# Mutations of an antibody Fv against a Thermoproteota PilT domain protein

The target is a PilT domain protein from Thermoproteota, possibly a single domain of it: MSRRGLRLLLDTSFLLPVLGFETSQRVMRALPRLAGHELYYSEISLLEALWKIVKVLRGRPAGDIQRVVEGVQAIRDSMSHAPMTAEAVEQAIRMYMMGHRDMVDNLLYSIALANNLTLLTIDDSLVEFIRRHKLPEEHITTPEEL

The starting Fv, with heavy (HC) and light (LC) chains each numbered sequentially, is: VH: EVKLEESGGGLVQPGGSMKLSCAASGFNSRNFVIDWVRQSPEKGLEWVAEILRFFFYIAIHYAESVKGRFTVSRDDSKSSVYLQMNSLRAEDTGIYYCSGRILEYWGQGTLVTVSA VL: QVVLTQSPGIMSASPGEKVTITCSASSSVRGIYWFQQKPGTSPKLWIYSTSNLASGVPARFRGSGSGTSYSLTISRMEAEDAATYYCQQDFYEPLTFGGGTKLEIK

The two are predicted to dock like this:
Amino acid sequence: MSRRGLRLLLDTSFLLPVLGFETSQRVMRALPRLAGHELYYSEISLLEALWKIVKVLRGRPAGDIQRVVEGVQAIRDSMSHAPMTAEAVEQAIRMYMMGHRDMVDNLLYSIALANNLTLLTIDDSLVEFIRRHKLPEEHITTPEEL
Amino acid sequence: EVKLEESGGGLVQPGGSMKLSCAASGFNSRNFVIDWVRQSPEKGLEWVAEILRFFFYIAIHYAESVKGRFTVSRDDSKSSVYLQMNSLRAEDTGIYYCSGRILEYWGQGTLVTVSA
Amino acid sequence: QVVLTQSPGIMSASPGEKVTITCSASSSVRGIYWFQQKPGTSPKLWIYSTSNLASGVPARFRGSGSGTSYSLTISRMEAEDAATYYCQQDFYEPLTFGGGTKLEIK
Repeated sequence: MSRRGLRLLLDTSFLLPVLGFETSQRVMRALPRLAGHELYYSEISLLEALWKIVKVLRGRPAGDIQRVVEGVQAIRDSMSHAPMTAEAVEQAIRMYMMGHRDMVDNLLYSIALANNLTLLTIDDSLVEFIRRHKLPEEHITTPEEL
Repeated sequence: EVKLEESGGGLVQPGGSMKLSCAASGFNSRNFVIDWVRQSPEKGLEWVAEILRFFFYIAIHYAESVKGRFTVSRDDSKSSVYLQMNSLRAEDTGIYYCSGRILEYWGQGTLVTVSA
Repeated sequence: QVVLTQSPGIMSASPGEKVTITCSASSSVRGIYWFQQKPGTSPKLWIYSTSNLASGVPARFRGSGSGTSYSLTISRMEAEDAATYYCQQDFYEPLTFGGGTKLEIK
């Protein structure tokens, strides 16, 4: 049962708009639905977002870098941090052994589980994997279910 | 805690202008969405415009029927959203609501009548 | 844009009667919202994401459906349920509403 006022751990795709960068239409259309929820971030998602951003910033003025720095500060000031725990690492490895090969996704879901959060993702294959293997579904959601 | 109050409606002639206000409190200033929705007997409920703020990302969208004639703006210091309506037509007549969190919270509405 | 067609436009039901209101979408959507409106008041969110009751909504209400076909059901009609009900989608831009179903008590 989806409820309003969730504690959402944002996957990488949802951090890009926070930093001022557009991404897929599915993410951009969903942003209004995040209003009223408590937002969480992981350093894993920030790192992955930065890798994507540096590819866009190649050869750009230093002002564009300052925008990213200010965006990261806004994330740290306005969102709650979700720590990677030993329990999350173990669960992520077990998901890999069960056949889900994307370790970033495995860690994000497992961090959400360990911290009693709900991972917000557009990765339908991750959602299907969670359902098929009967892992806790209350810790993952899609923007359409918000 | 979330409160919305519309004001500024009234009678106006075709071709005229009017500015509606939405006083919105209890919203997160870095993460909010406000929608304008109008209601008339002929067309029922009709979405008009949306302003979204998500940290540095700001987007404003309009229904095709009002694009180019209506403008949404925000005054951060007053926690208010505005709908400037220009080149008004009889078809724009209706009760105008401001709504928050994608139609979860509604104000009481303000009546706009466009009549010669 | 996605057109939502509600049926019936108007209906009456006796106390205790089961009521079903339908909402048909011109394109497949991933969910429907329902609003209740009584005369002289604003719409109220009644059911969200197809099947979830908003806060304060009586358990006799149920939402269901998928794809292009959705419904709101009242298991046992009560006088306070007399109102106009609107379905709404937000999967495709722009947001669109159904034309409404006026539900009256006999």

All structures and binding outcomes here come from computation, and none from measurement.

## HC R30L, HC V33I, LC R30H and LC N52Y

HC R30 contacts target A74 and hydrogen-bonds to S78, while HC V33 lies against target P32. LC R30 meets target E144, and LC N52 grazes the target's N-terminus. Mutating all four is predicted to be strongly destabilizing for binding. No reliable pose emerges, so no single mutation can be blamed.

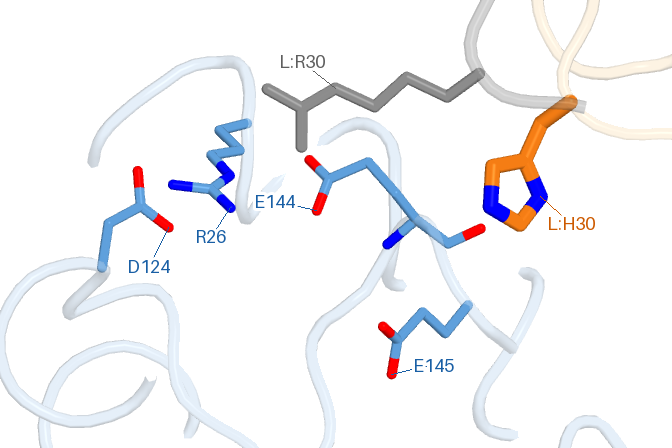
LC R30H near target R26, D124, E144 and E145, with the old side chain gray, the new orange and the target blue. Each close-up shows one of several predicted models, with close polar atoms joined by dashes; the description keeps to bonds found in a majority of the models.

## HC F32T and LC Y48W

HC F32 only brushes target A35, and framework residue LC Y48 rests on target S2. With both mutations, predicted binding stays about level. The threonine makes no lasting contact and the tryptophan reaches target R3 as well, apparently minor adjustments.

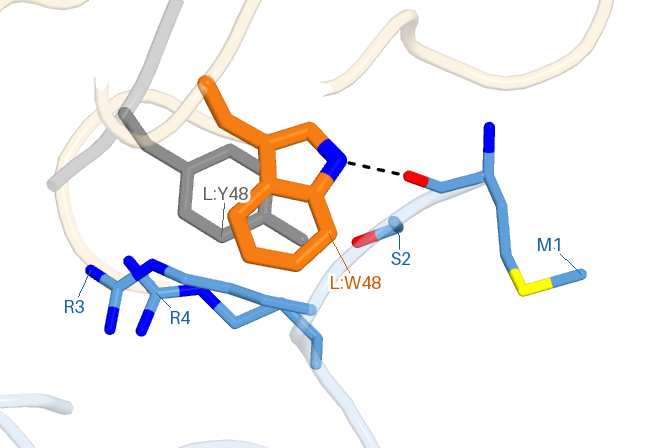
LC Y48W beside target M1, S2, R3 and R4.

## HC R30N and HC F54L

HC R30 still engages target A74 and S78, while HC F54 covers hydrophobic target P17, V18, L31 and L34. This variant's modelled bond with the target is stronger, and it becomes the incumbent. The pose shifts: HC N30 leaves the interface, HC L54 keeps target L31 and L34, and HC N31 gains hydrogen bonds to the backbone of target G36 and H37. The reseating may matter more than either side chain's own contacts.

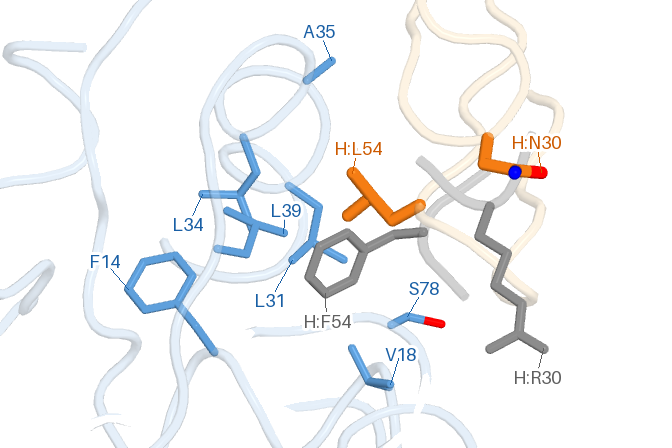
HC F54L and HC R30N, with target V18, L31, L34 and S78.

## HC F55L and HC I102P

HC F55 now lies against target L39 and S78, and HC I102 against target P32 and R33. The pair is predicted to stabilize binding and is carried forward. HC L55 settles among target V18, A74, I75 and S78, HC P102 retains target P32, and HC N31 switches to the backbone of target L34. Leucine may fit this largely nonpolar surface better, and proline may stiffen CDR-H3, but their effects cannot be separated.

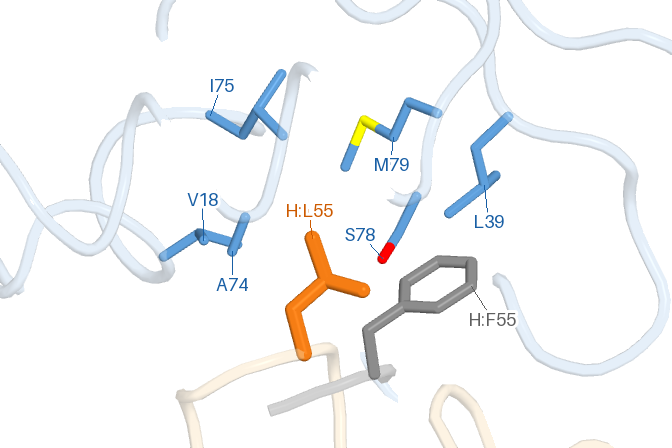
HC F55L among target V18, A74, I75 and S78.

## HC L52K and LC L95N

HC L52 sits on target L31 and P32, whereas LC L95 scarcely reaches target R29. Predicted binding drops sharply with these mutations, and no dependable pose is found. A lysine charge on a hydrophobic patch flanked by target arginines is a plausible cause, though not an isolated one.

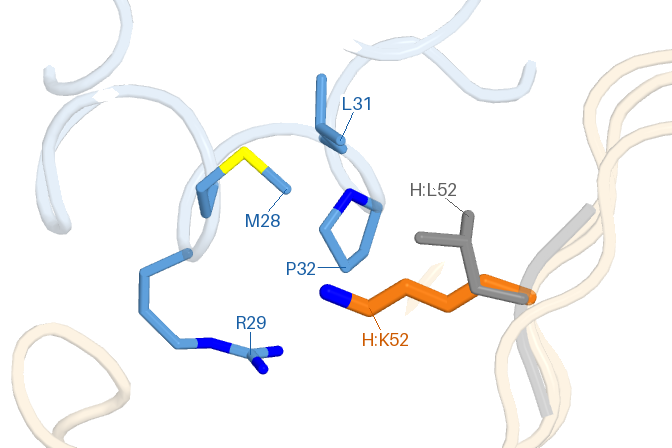
HC L52K overlaid on the earlier pose, near target M28, R29, L31 and P32.

## HC N31I and LC Y33Q

HC N31 hydrogen-bonds to the backbone of target L34, and LC Y33 leans on target R33. The variant's computed bond is far weaker than the incumbent's. Isoleucine contacts target L39 but cannot make that hydrogen bond, glutamine finds no stable partner, and the salt bridge from HC E50 to target R29 disappears. Either mutation could be responsible.

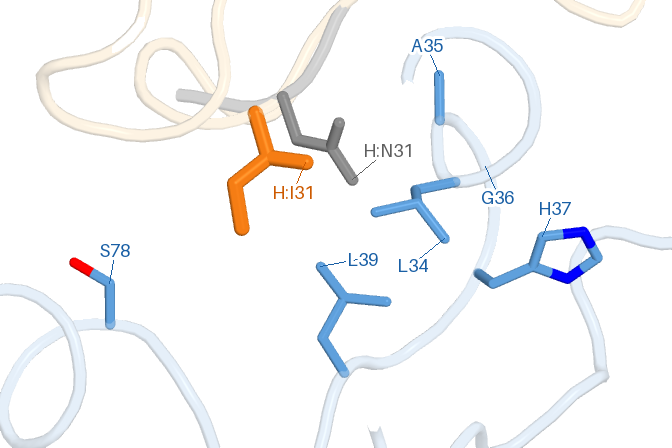
HC N31I near target L34, A35 and L39.

## HC L54F

HC L54 contacts target V18 and L34. Restoring phenylalanine is predicted to be roughly neutral, so leucine stays. The ring adds target L31 and M79, while LC S55 loses its hold on target S2. The site appears to accept either hydrophobic residue, which cautions against crediting HC F54L for the earlier gain.

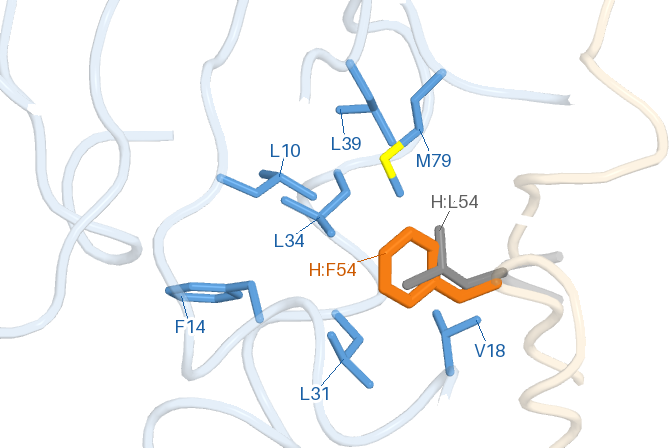
HC L54F among target V18, L31, L34 and M79.

## HC E104G and LC L95Q

HC E104 forms a salt bridge with target R3 and hydrogen-bonds to the backbone of S2 and R3; LC L95 skims target R29. Given both mutations, predicted binding drops. Glycine only grazes target M1, and glutamine holds no contact. Losing the carboxylate that secures the target's N-terminus is the likelier cause.

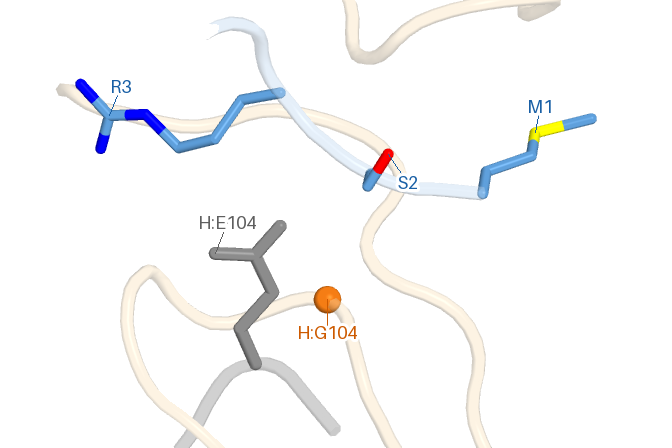
HC E104G beside target M1, S2 and R3.

## LC Y33D

LC Y33 rests against target R33. With aspartate there, the modelled bond is weaker than in the incumbent. No salt bridge with that arginine forms, and HC E50 and HC R101 also lose their target contacts. The tyrosine's bulk may support the pose in a way a short, charged side chain cannot.

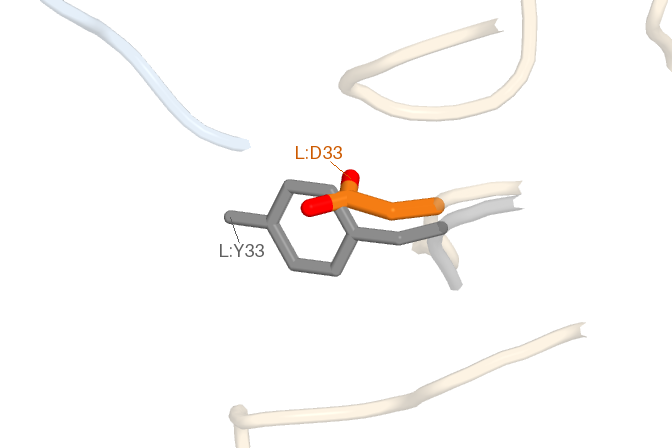
LC Y33D, with the old binder overlaid on the new pose and no target residue near enough to draw.

## HC E50W and HC F56R

HC E50 pairs with target R29, and HC F56 lies on target E70 and A74. The combination is predicted to be about neutral and is not retained. In a shifted pose, tryptophan meets target P32, while arginine keeps the phenylalanine's contacts and pairs with target E70. One salt bridge may simply offset the loss of the other.

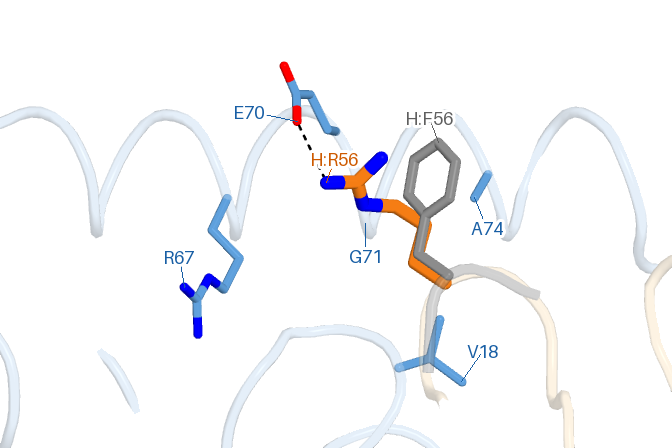
HC F56R near target R67, E70, G71 and A74.

## HC F56I

HC F56 again starts on target E70 and A74. With isoleucine, predicted binding rises, giving a new incumbent. The contact extends to target R67 and G71, suggesting that a compact, branched side chain nestles closer to the helix where glycine and alanine leave room.

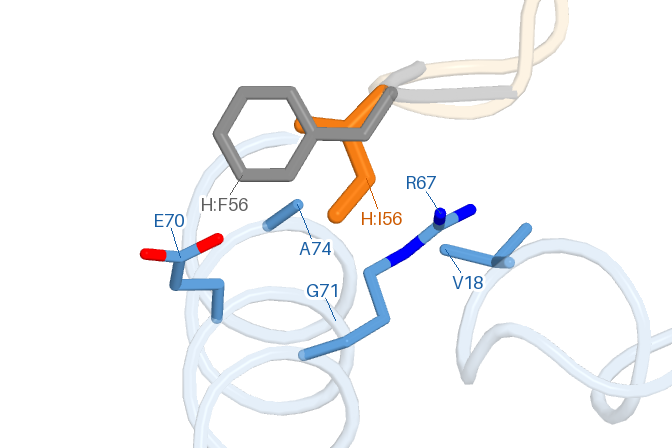
HC F56I against target R67, E70, G71 and A74.

## LC R30G

LC R30 forms a salt bridge with target D124 and contacts E144, but also lies against the like-charged target R26. The glycine variant's computed bond is weaker than the incumbent's. Glycine makes no stable contact, and HC E50, HC P102 and LC Y33 lose their partners. Here, relieving the repulsion apparently fails to repay the lost interactions.

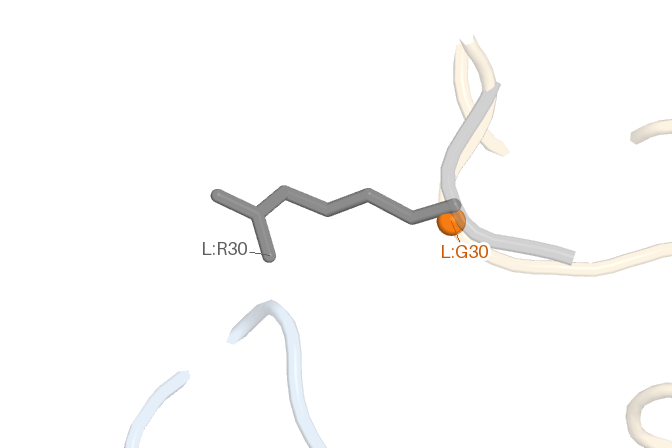
LC R30G, with the old binder overlaid on the new pose and no target residue within drawing range.

## LC R30G, LC G31A, LC E93L and LC L95P

LC R30 retains those mixed contacts, LC G31 has no regular partner, and LC E93 and LC L95 barely reach target R29. Together the mutations are predicted to stabilize binding, and all are kept. LC L93 lies against target R29, LC G30 and LC A31 brush target E144, and LC P95 stays clear. Since LC R30G alone is unfavorable, the gain depends on its companions, perhaps through leucine meeting the arginine's aliphatic stem or through reshaped loops.

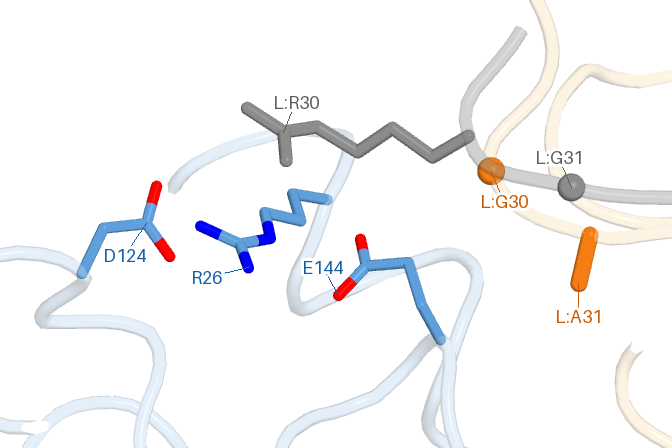
LC R30G and LC G31A near target R26, D124 and E144.

## HC N31H, HC E104Q, LC Y92G and LC P95T

HC N31 bonds to the backbone of target L34, HC E104 pairs with target R3, LC Y92 covers target Q25, and LC P95 has no steady partner. Predicted binding falls steeply with these mutations. The hydrogen bond and salt bridge vanish, glutamine keeps only target S2, and the other new residues make glancing contacts. The losses probably compound.

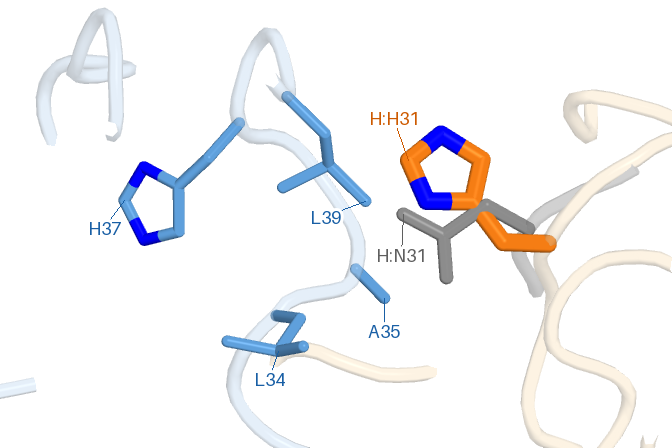
HC N31H near target L34, A35, H37 and L39.

## The resulting design

The best design carries HC R30N, F54L, F55L, F56I and I102P with LC R30G, G31A, E93L and L95P. It is predicted to bind far better than the start, with a confidently modelled interface.

Its sequence is: VH: EVKLEESGGGLVQPGGSMKLSCAASGFNSNNFVIDWVRQSPEKGLEWVAEILRLLIYIAIHYAESVKGRFTVSRDDSKSSVYLQMNSLRAEDTGIYYCSGRPLEYWGQGTLVTVSA VL: QVVLTQSPGIMSASPGEKVTITCSASSSVGAIYWFQQKPGTSPKLWIYSTSNLASGVPARFRGSGSGTSYSLTISRMEAEDAATYYCQQDFYLPPTFGGGTKLEIK

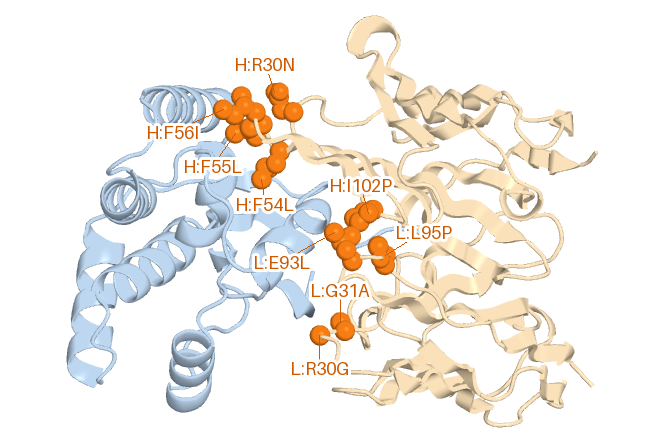
The final complex, with the target pale blue, the binder pale orange and mutated side chains as orange spheres.

## What the target asks of a binder

The predictions favor a hydrophobic CDR-H2: HC L52 on target L31 and P32, leucine or phenylalanine at HC 54 against target V18 and L34, HC L55 beside target A74 and I75, and HC I56 over target G71. Extra aromatic bulk brings no predicted benefit at HC 54 to 56.

Around this core, they favor asparagine at HC 31 for the backbone of target L34, glutamate at HC 104 for target R3, and tyrosine at LC 33. Target R29 is met by HC E50, LC D90 and LC L93, although the HC E50 salt bridge appears exchangeable.

They argue against aspartate at LC 33 and against removing LC R30 without accompanying changes. Lysine at HC 52 and replacements of HC N31 or HC E104 also appear best avoided, though these are tested only alongside other mutations.